# Swapping side chains on a minibinder for a VapC ribonuclease

The target was a VapC toxin family PIN domain ribonuclease from a Candidatus Verstraetearchaeota archaeon.

Target sequence: MRRVVVDSSVIVKWAIPEDFSENAVKILRDMGLGVVSLYAPTLALSEVSNVLWKYVLKGFLTSDQAKKAIDLISSIDVSYVKEDWRQLEDALAIALDESISVYDALYVVLAKELNAELVTADEKLYQYAKKRVNAFFISSYR

Starting binder: MIKKKTVEFEGREFEVEVEQNPNTGRAYAFAELVDDDGEIIARALLKAKDVDDDNIEVRHLALRR

Here is the predicted structure of the unmutated complex.
């Protein structure tokens, strides 16, 4: 069974129809059928919530829609992995070497440790991650 | 195994196809609910212990403002 790490850019698209929403839904359906198992760092929980908050501030969602989006997302079977200091040491080394954030590096560390694919709709994360792990931009997910 | 389940949203009934995950045994469905004009009005996630379970957890997100 394939292991797939997803980031907040993918997770939000399960609730909110936006660019590449169909690709994100395929990932969700594959999990429901047992084709893949889904993983994310616990950081993703905060990132998703913050994206929804920004959407409310910009008028793209109502407050009720944002609350319902979190409720829906929270019911999806994703394994949220709490980082430890060893993982953070690895993430810091990558961040320093690649001049990227520790937050982005943590997704790469998790994918490496799980021997997982990393799928993202964030072009910047994809460009860094493909150098180190089996990473795909969301439109290339199969 | 695919089973049809009924979901209610805003006083309407929708038929949704639910499949069982062979690894966990849980049944899931992701559905876009459409009105009589074919317009998508909500997203729904359904979860059940298995495809034969009548106790279905449903989460809705209305797409209308």
């Amino acid at each position: 069974m394939r292991r797939v790490v997803v980031d907040s850019s993918v997770i939000v698209k399960w609730a909110i129809p936006e660019d590449f929403s169909e690709n994100a839904v395929k990932i969700l359906r594959d999990m429901g059928l047992g084709v893949v198992s889904l993983y994310a760092p616990t950081l993703a929980l905060s990132e998703v919530s913050n994206v929804l908050w920004k959407y409310v501030l910009k008028g793209f969602l109502t407050s009720d829609q944002a609350k319902k989006a979190i409720d829906l997302i929270s019911s999806i079977d994703v394994s949220y992995v709490k980082e430890d200091w060893r993982q953070l040491e690895d993430a810091l080394a990558i961040a320093l070497d690649e001049s990227i954030s520790v937050y982005d590096a943590l997704y790469v560390v998790l994918a490496k440790e799980l021997n997982a694919e990393l799928v993202t709709a964030d072009e910047k994360l994809y460009q860094y991650a493909k150098k180190r792990v089996n990473a795909f931009f969301i439109s290339s997910y199969r | 195994m695919i089973k049809k389940k009924t979901v209610e949203f805003e006083g309407r009934e929708f038929e949704v196809e639910v499949e069982q995950n062979p690894n966990t045994g849980r049944a899931y469905a992701f559905a876009e609910l459409v009105d009589d004009d074919g317009e998508i009005i909500a997203r729904a996630l359904l979860k059940a212990k298995d495809v034969d379970d009548d106790n279905i957890e449903v989460r809705h997100l209305a797409l209308r403002r």

Every structure and every gain, loss or neutral effect described here was computed, not measured.

## Round 1: R43K, A62N, L63Y, R64Q

With R43K, A62N, L63Y and R64Q, the binder was predicted to bind far less readily than the starting design. Binder R43 had hydrogen-bonded to target S21 and the backbone of K13 and W14, while binder A62 and R64 made backbone hydrogen bonds to target Q65. Lysine offers fewer bonding directions than arginine, but without a reliable pose no single swap could be blamed.

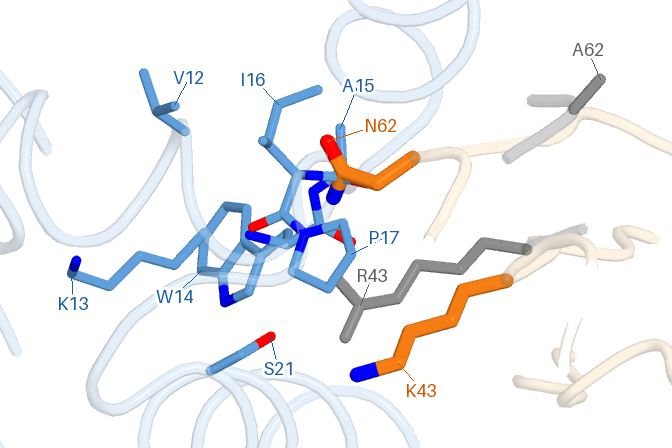
R43K and A62N on the earlier pose, near target K13, W14 and S21, with old side chains gray, new ones orange and target residues blue. These views use one predicted model apiece and draw its polar contacts as dashes; the text goes by what most predictions agree on, which may be fewer bonds.

## Round 2: Y28W, R43H, L45H, R65Y

Following Y28W, R43H, L45H and R65Y, predicted affinity fell below that of the starting design. The binder shifted, and its W28 lay against target V25, L28, R29, G32 and L33, without tyrosine's hydrogen bond to D77. Binder H45 moved from target S75 and I76 to L28 and L72. The short H43 kept none of arginine's contacts, a plausible part of the loss.

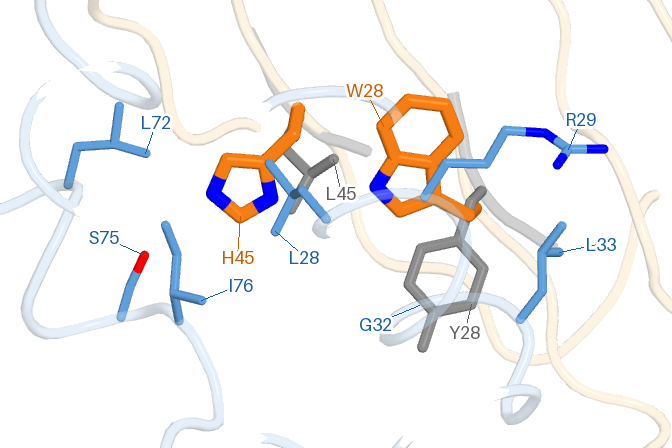
Y28W and L45H near target L28, L33 and L72, with the old binder laid onto the new pose.

## Round 3: K47Y

K47Y likely made binding much looser than in the starting design. On strand 4, binder K47 had formed a salt bridge with target D77 and a hydrogen bond to the S75 backbone. The variant had no dependable pose, suggesting that a neutral ring could not replace this flexible, positive side chain.

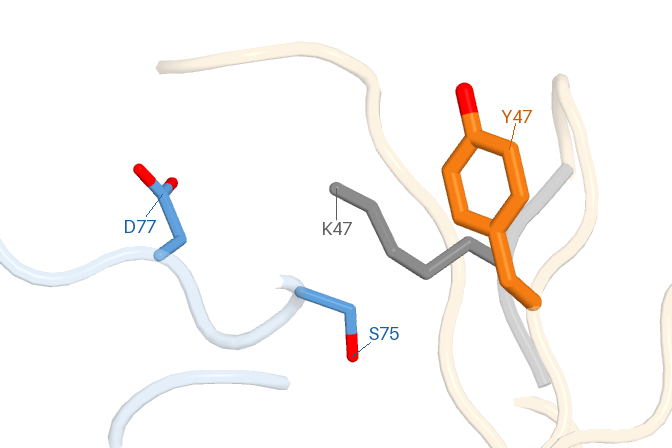
K47Y beside target S75 and D77.

## Round 4: L45Y

L45Y gave what was probably a much better binder, and it was carried forward. Leucine at this strand 4 position had touched only target S75 and I76. Tyrosine kept both and also reached L28 and L72, so its broad ring seemed to span a largely hydrophobic patch that leucine only partly covered.

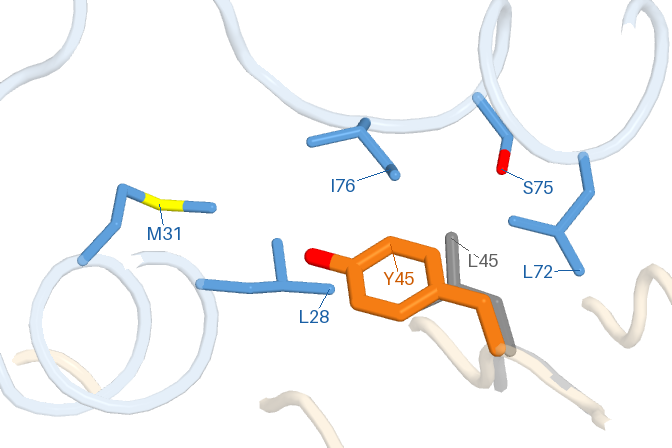
L45Y among target L28, L72, S75 and I76.

## Round 5: N21V, R43D, L61H, R65Y

According to the prediction, the variant with N21V, R43D, L61H and R65Y bound far worse than the best design so far. No trustworthy pose emerged, leaving only chemical inference. Aspartate at binder position 43 could not donate hydrogen bonds to the target's backbone carbonyls, and histidine brought polarity where binder L61 had nestled against target A15 and A69.

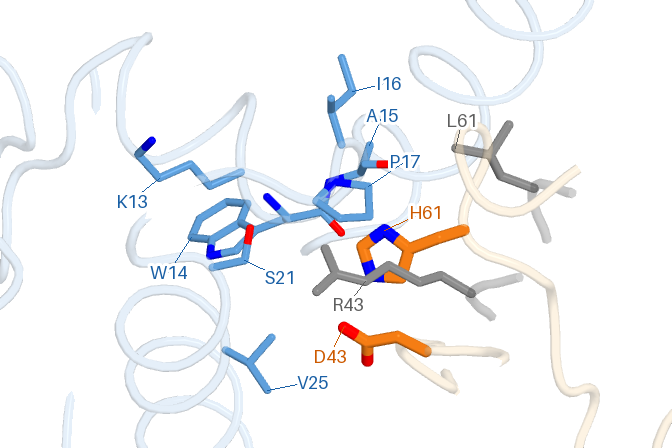
L61H and R43D near target K13, W14, A15 and S21.

## Round 6: Y28F

Carrying Y28F, the binder was expected to bind much less readily than the best design so far. Without its hydroxyl, this strand 3 ring lost the hydrogen bond to target D77 and settled against L28, R29, G32 and L33. Nearby, binder N21 and N23 gave up bonds to the target backbone, while N21 and T24 gained bonds to that of L33. The contacts did not reveal which change was costly.

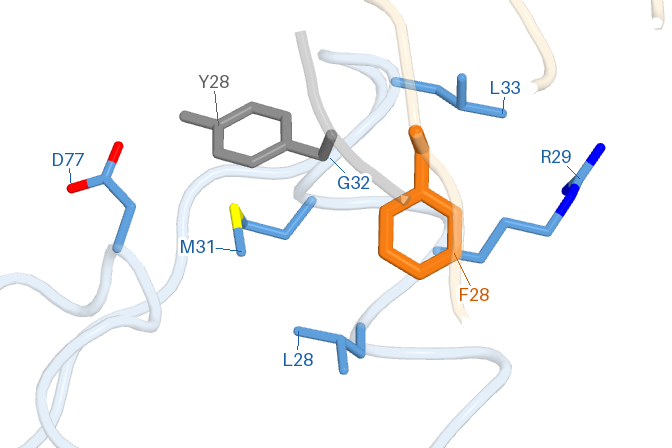
Y28F near target R29, G32, L33 and D77.

## Round 7: I40L, D50S, H60F, L61V

After I40L, D50S, H60F and L61V, computed affinity rose above the best design so far, and all four were kept. On strand 5, binder V61 retained target K68 and A69, exchanging A15 and Q65 for L72. Binder L40 loosened its contact with target P17, position 60 still only grazed target K68, and position 50 stayed clear. Valine's preference for strands may have helped, but no swap was tested alone.

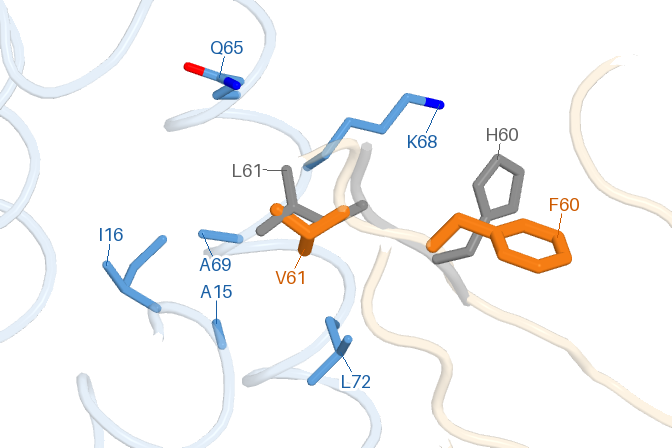
L61V and H60F near target K68, A69 and L72.

## Round 8: F14Y

F14Y likely left binding on par with the best design so far, and it was not kept. Neither ring at this strand 2 position made lasting contact with the target, so the added hydroxyl presumably had nothing there to engage.

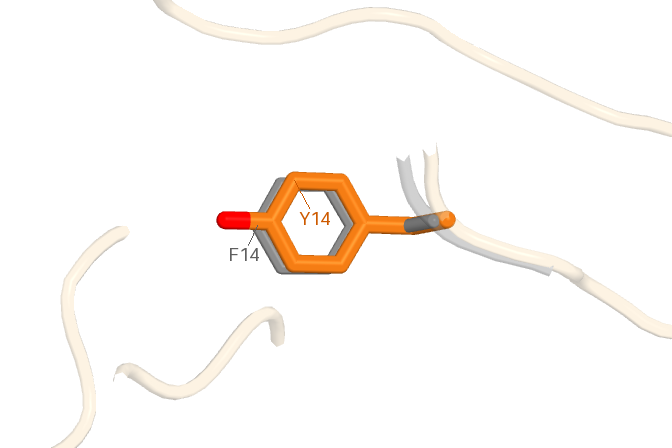
F14Y, with no target residue close enough to draw.

## Round 9: F30L, R43Y, Y45L, L63I

F30L, R43Y, Y45L and L63I probably made a much worse binder than the best design so far. Binder Y43 lay along target W14 to P17 but made none of arginine's hydrogen bonds. Binder L45 no longer reached target L28, L30 traded target V25 for W14, and I63 stayed on target P17. Undoing the earlier gain at position 45 plausibly added to the loss at 43.

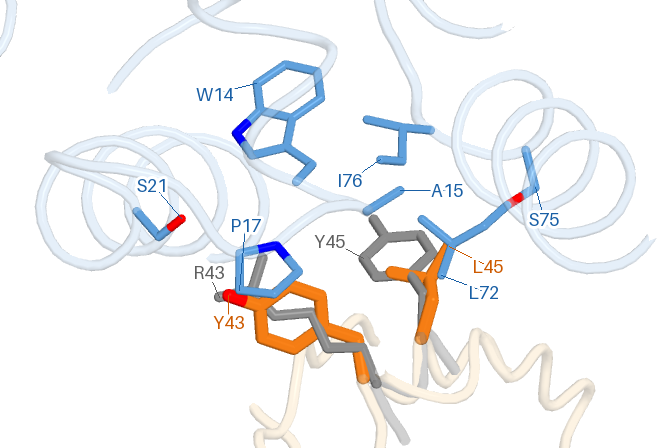
R43Y and Y45L near target W14, P17, L72 and I76.

## Round 10: P22F, Y45Q, A62T, L63W

The prediction had the variant with P22F, Y45Q, A62T and L63W binding far worse than the best design so far. Binder Q45 hydrogen-bonded to target S75 but abandoned L28, L72 and I76, and F22 did not engage the target. Binder T62 bonded to target K68 instead of Q65, while W63 spread over target I16, P17, L61 and Q65. These new contacts apparently could not make up for losses such as the ring at 45.

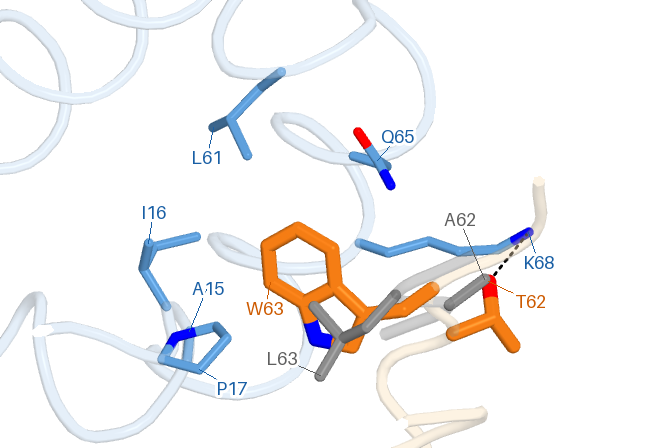
L63W and A62T near target I16, P17, Q65 and K68.

## Round 11: Y28F, I41V, E57D, A62S

With Y28F, I41V, E57D and A62S, the binder was predicted to bind more readily than the best design so far, and all four were carried forward. Binder F28 again let go of target D77, resting on R29, G32 and L33. Binder Y45 regained target S75, S62 kept the backbone bond to target Q65, and positions 41 and 57 remained out of contact.

Y28F alone had been predicted to hurt badly in round 6. Its effect may have depended on the surrounding sequence, or its companions may have outweighed it. The contacts did not explain the gain.

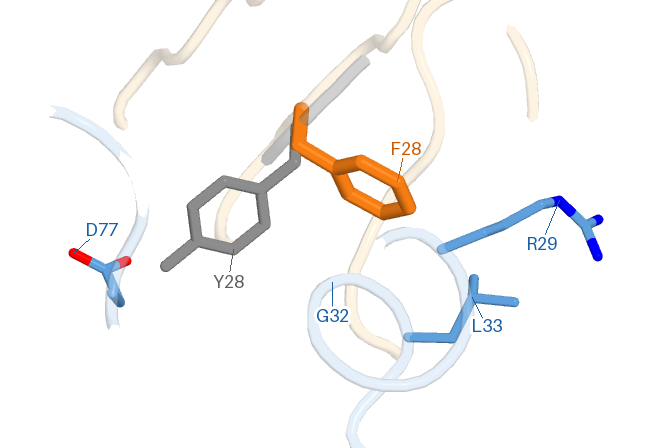
Y28F near target R29, G32, L33 and D77.

## Round 12: E19R, A44G, F60M, S62E

Following E19R, A44G, F60M and S62E, modelled affinity decreased relative to the best design so far. Binder E19, on strand 2, had formed a salt bridge with target R29, whereas arginine set two positive charges side by side. Repulsion was a likely contributor. The other swapped positions kept their contacts, though binder R43 lost its bond to target W14.

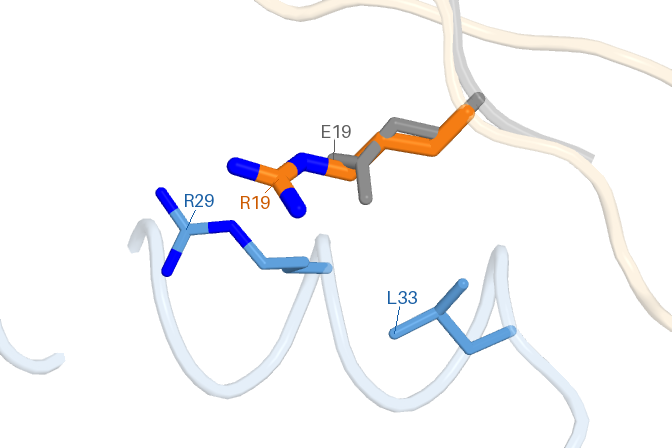
E19R beside target R29 and L33.

## Round 13: N21D

N21D likely bound far more loosely than the best design so far. At the end of the binder's strand 2, both side chains rested on target L33, so the contacts offered no explanation. One possibility was that a negative charge sat poorly beside this leucine and the neighboring backbone carbonyls.

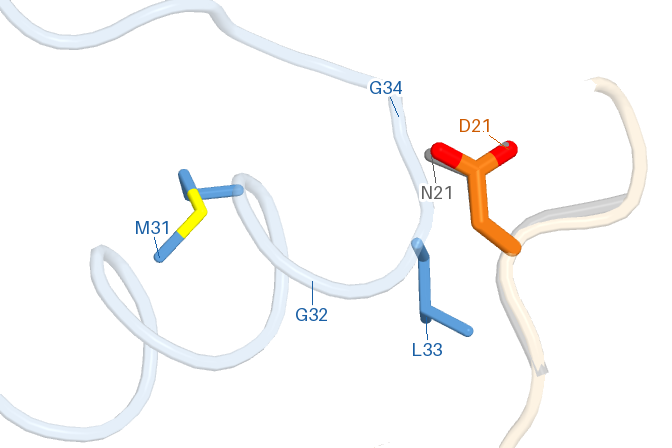
N21D near target M31, G32, L33 and G34.

## Round 14: E19Y, N21I, F30V, L40V

E19Y, N21I, F30V and L40V yielded what was probably a far poorer binder than the best design so far. Binder Y19 replaced the salt bridge to target R29 with a hydrogen bond, and I21 moved from target L33 to G32. Binder V30 still met target V25 and L28, but with a smaller side chain, and both V40 and R43 lost touch with target P17. Several modest losses may have accumulated.

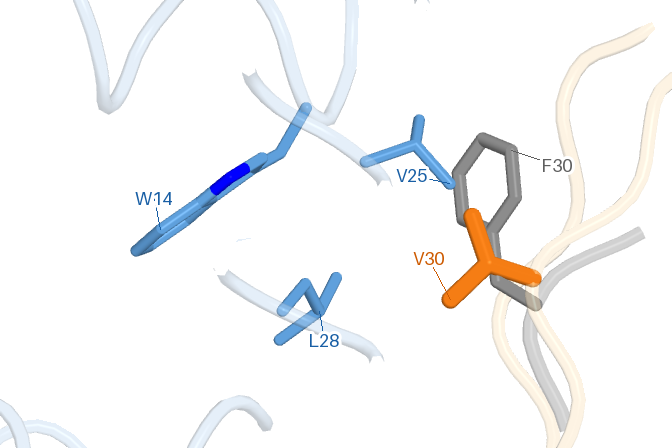
F30V near target W14, V25 and L28.

## Round 15: E19Q, F28Y, R43H, L63I

By the prediction, the variant with E19Q, F28Y, R43H and L63I bound much worse than the best design so far. Binder Y28 recovered its hydrogen bond to target D77, and I63 stayed on target P17. However, binder Q19 lost the salt bridge to target R29, and H43 kept only a contact with P17. Those two polar anchors presumably mattered more than the restored bond.

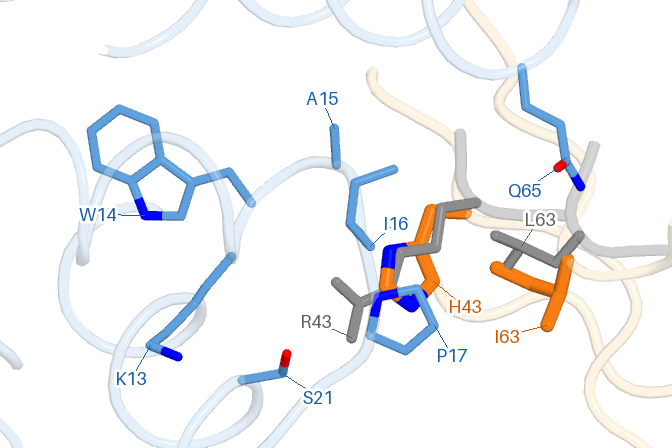
R43H and L63I near target K13, W14, P17 and S21.

## Round 16: I2K, K5R, F28V, V61A

Bearing I2K, K5R, F28V and V61A, the binder was computed to bind far less readily than the best design so far. The two strand 1 swaps lay away from the target. Binder V28 touched only target G32, losing R29 and L33, while A61 kept target L72 and exchanged K68 and A69 for A15. Shrinking both side chains probably left the interface underfilled.

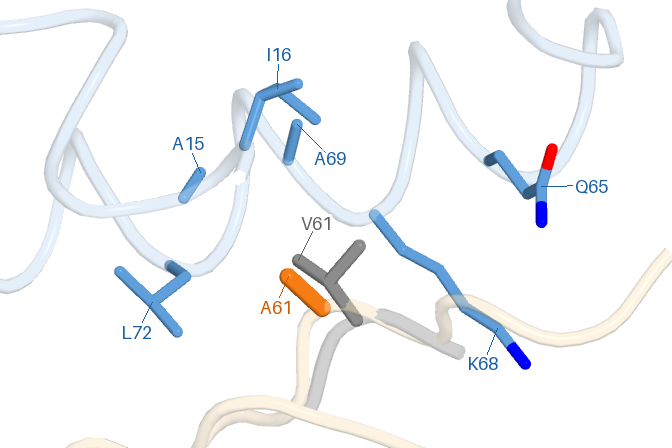
V61A near target A15, K68, A69 and L72.

## Round 17: Y45F

After Y45F, predicted affinity stayed about level with the best design so far, which was retained. Phenylalanine covered the same target residues as tyrosine: L28, L72, S75 and I76. This suggested that the ring, rather than its hydroxyl, had produced the gain in round 4.

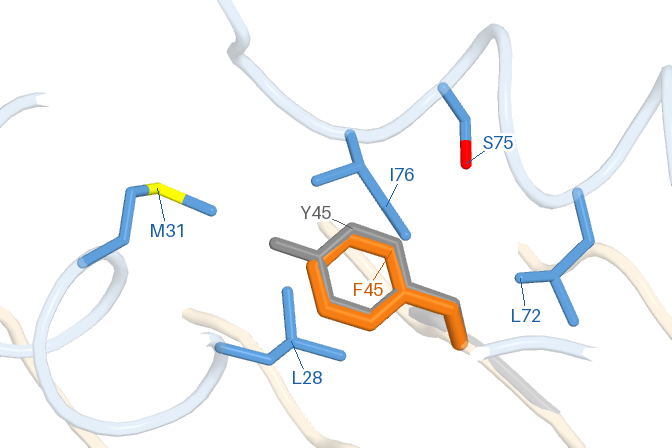
Y45F among target L28, L72, S75 and I76.

## The resulting design

The best design overall came from round 11 and was predicted to bind far better than the start, with a confidently modelled interface. It carried Y28F, I40L, I41V, L45Y, D50S, E57D, H60F, L61V and A62S.

Final binder: MIKKKTVEFEGREFEVEVEQNPNTGRAFAFAELVDDDGELVARAYLKAKSVDDDNIDVRFVSLRR

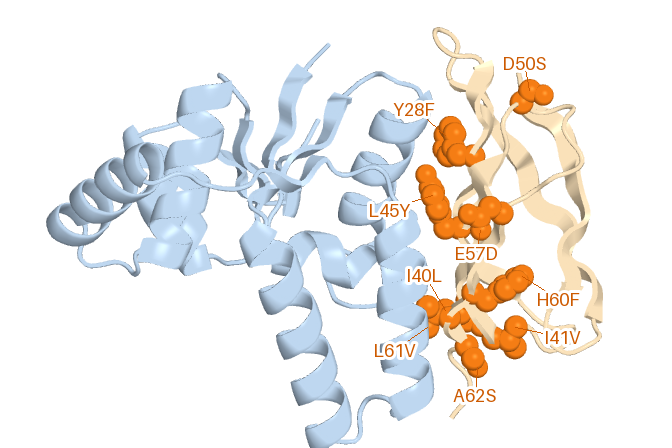
The whole final complex, with the target pale blue, the binder pale orange and side chains that differ from the start as orange spheres.

## What this target wants from a binder

The predictions favored an aromatic ring, tyrosine or phenylalanine, at binder position 45, spanning target L28, L72, S75 and I76. Around it, the favored design placed binder F30 on target V25 and L28, F28 on R29, G32 and L33, and V61 on K68, A69 and L72. The choice between tyrosine and phenylalanine at 28 appeared to depend on context.

They also favored keeping the polar anchors: binder K47 against target D77, E19 against R29, and R43 bonded to S21 and the K13 and W14 backbone. Every variant replacing R43 fared worse, although each carried other swaps too. Binder R59, paired with target D71, was never varied, and the backbone bonds from binder positions 62 and 64 to target Q65 persisted in the final design.

The clearest things to avoid were tyrosine at binder position 47 and aspartate at 21. Combined swaps also argued against a positive charge at 19, a nonaromatic residue at 45, and side chains smaller than the final ones at 28, 30 and 61.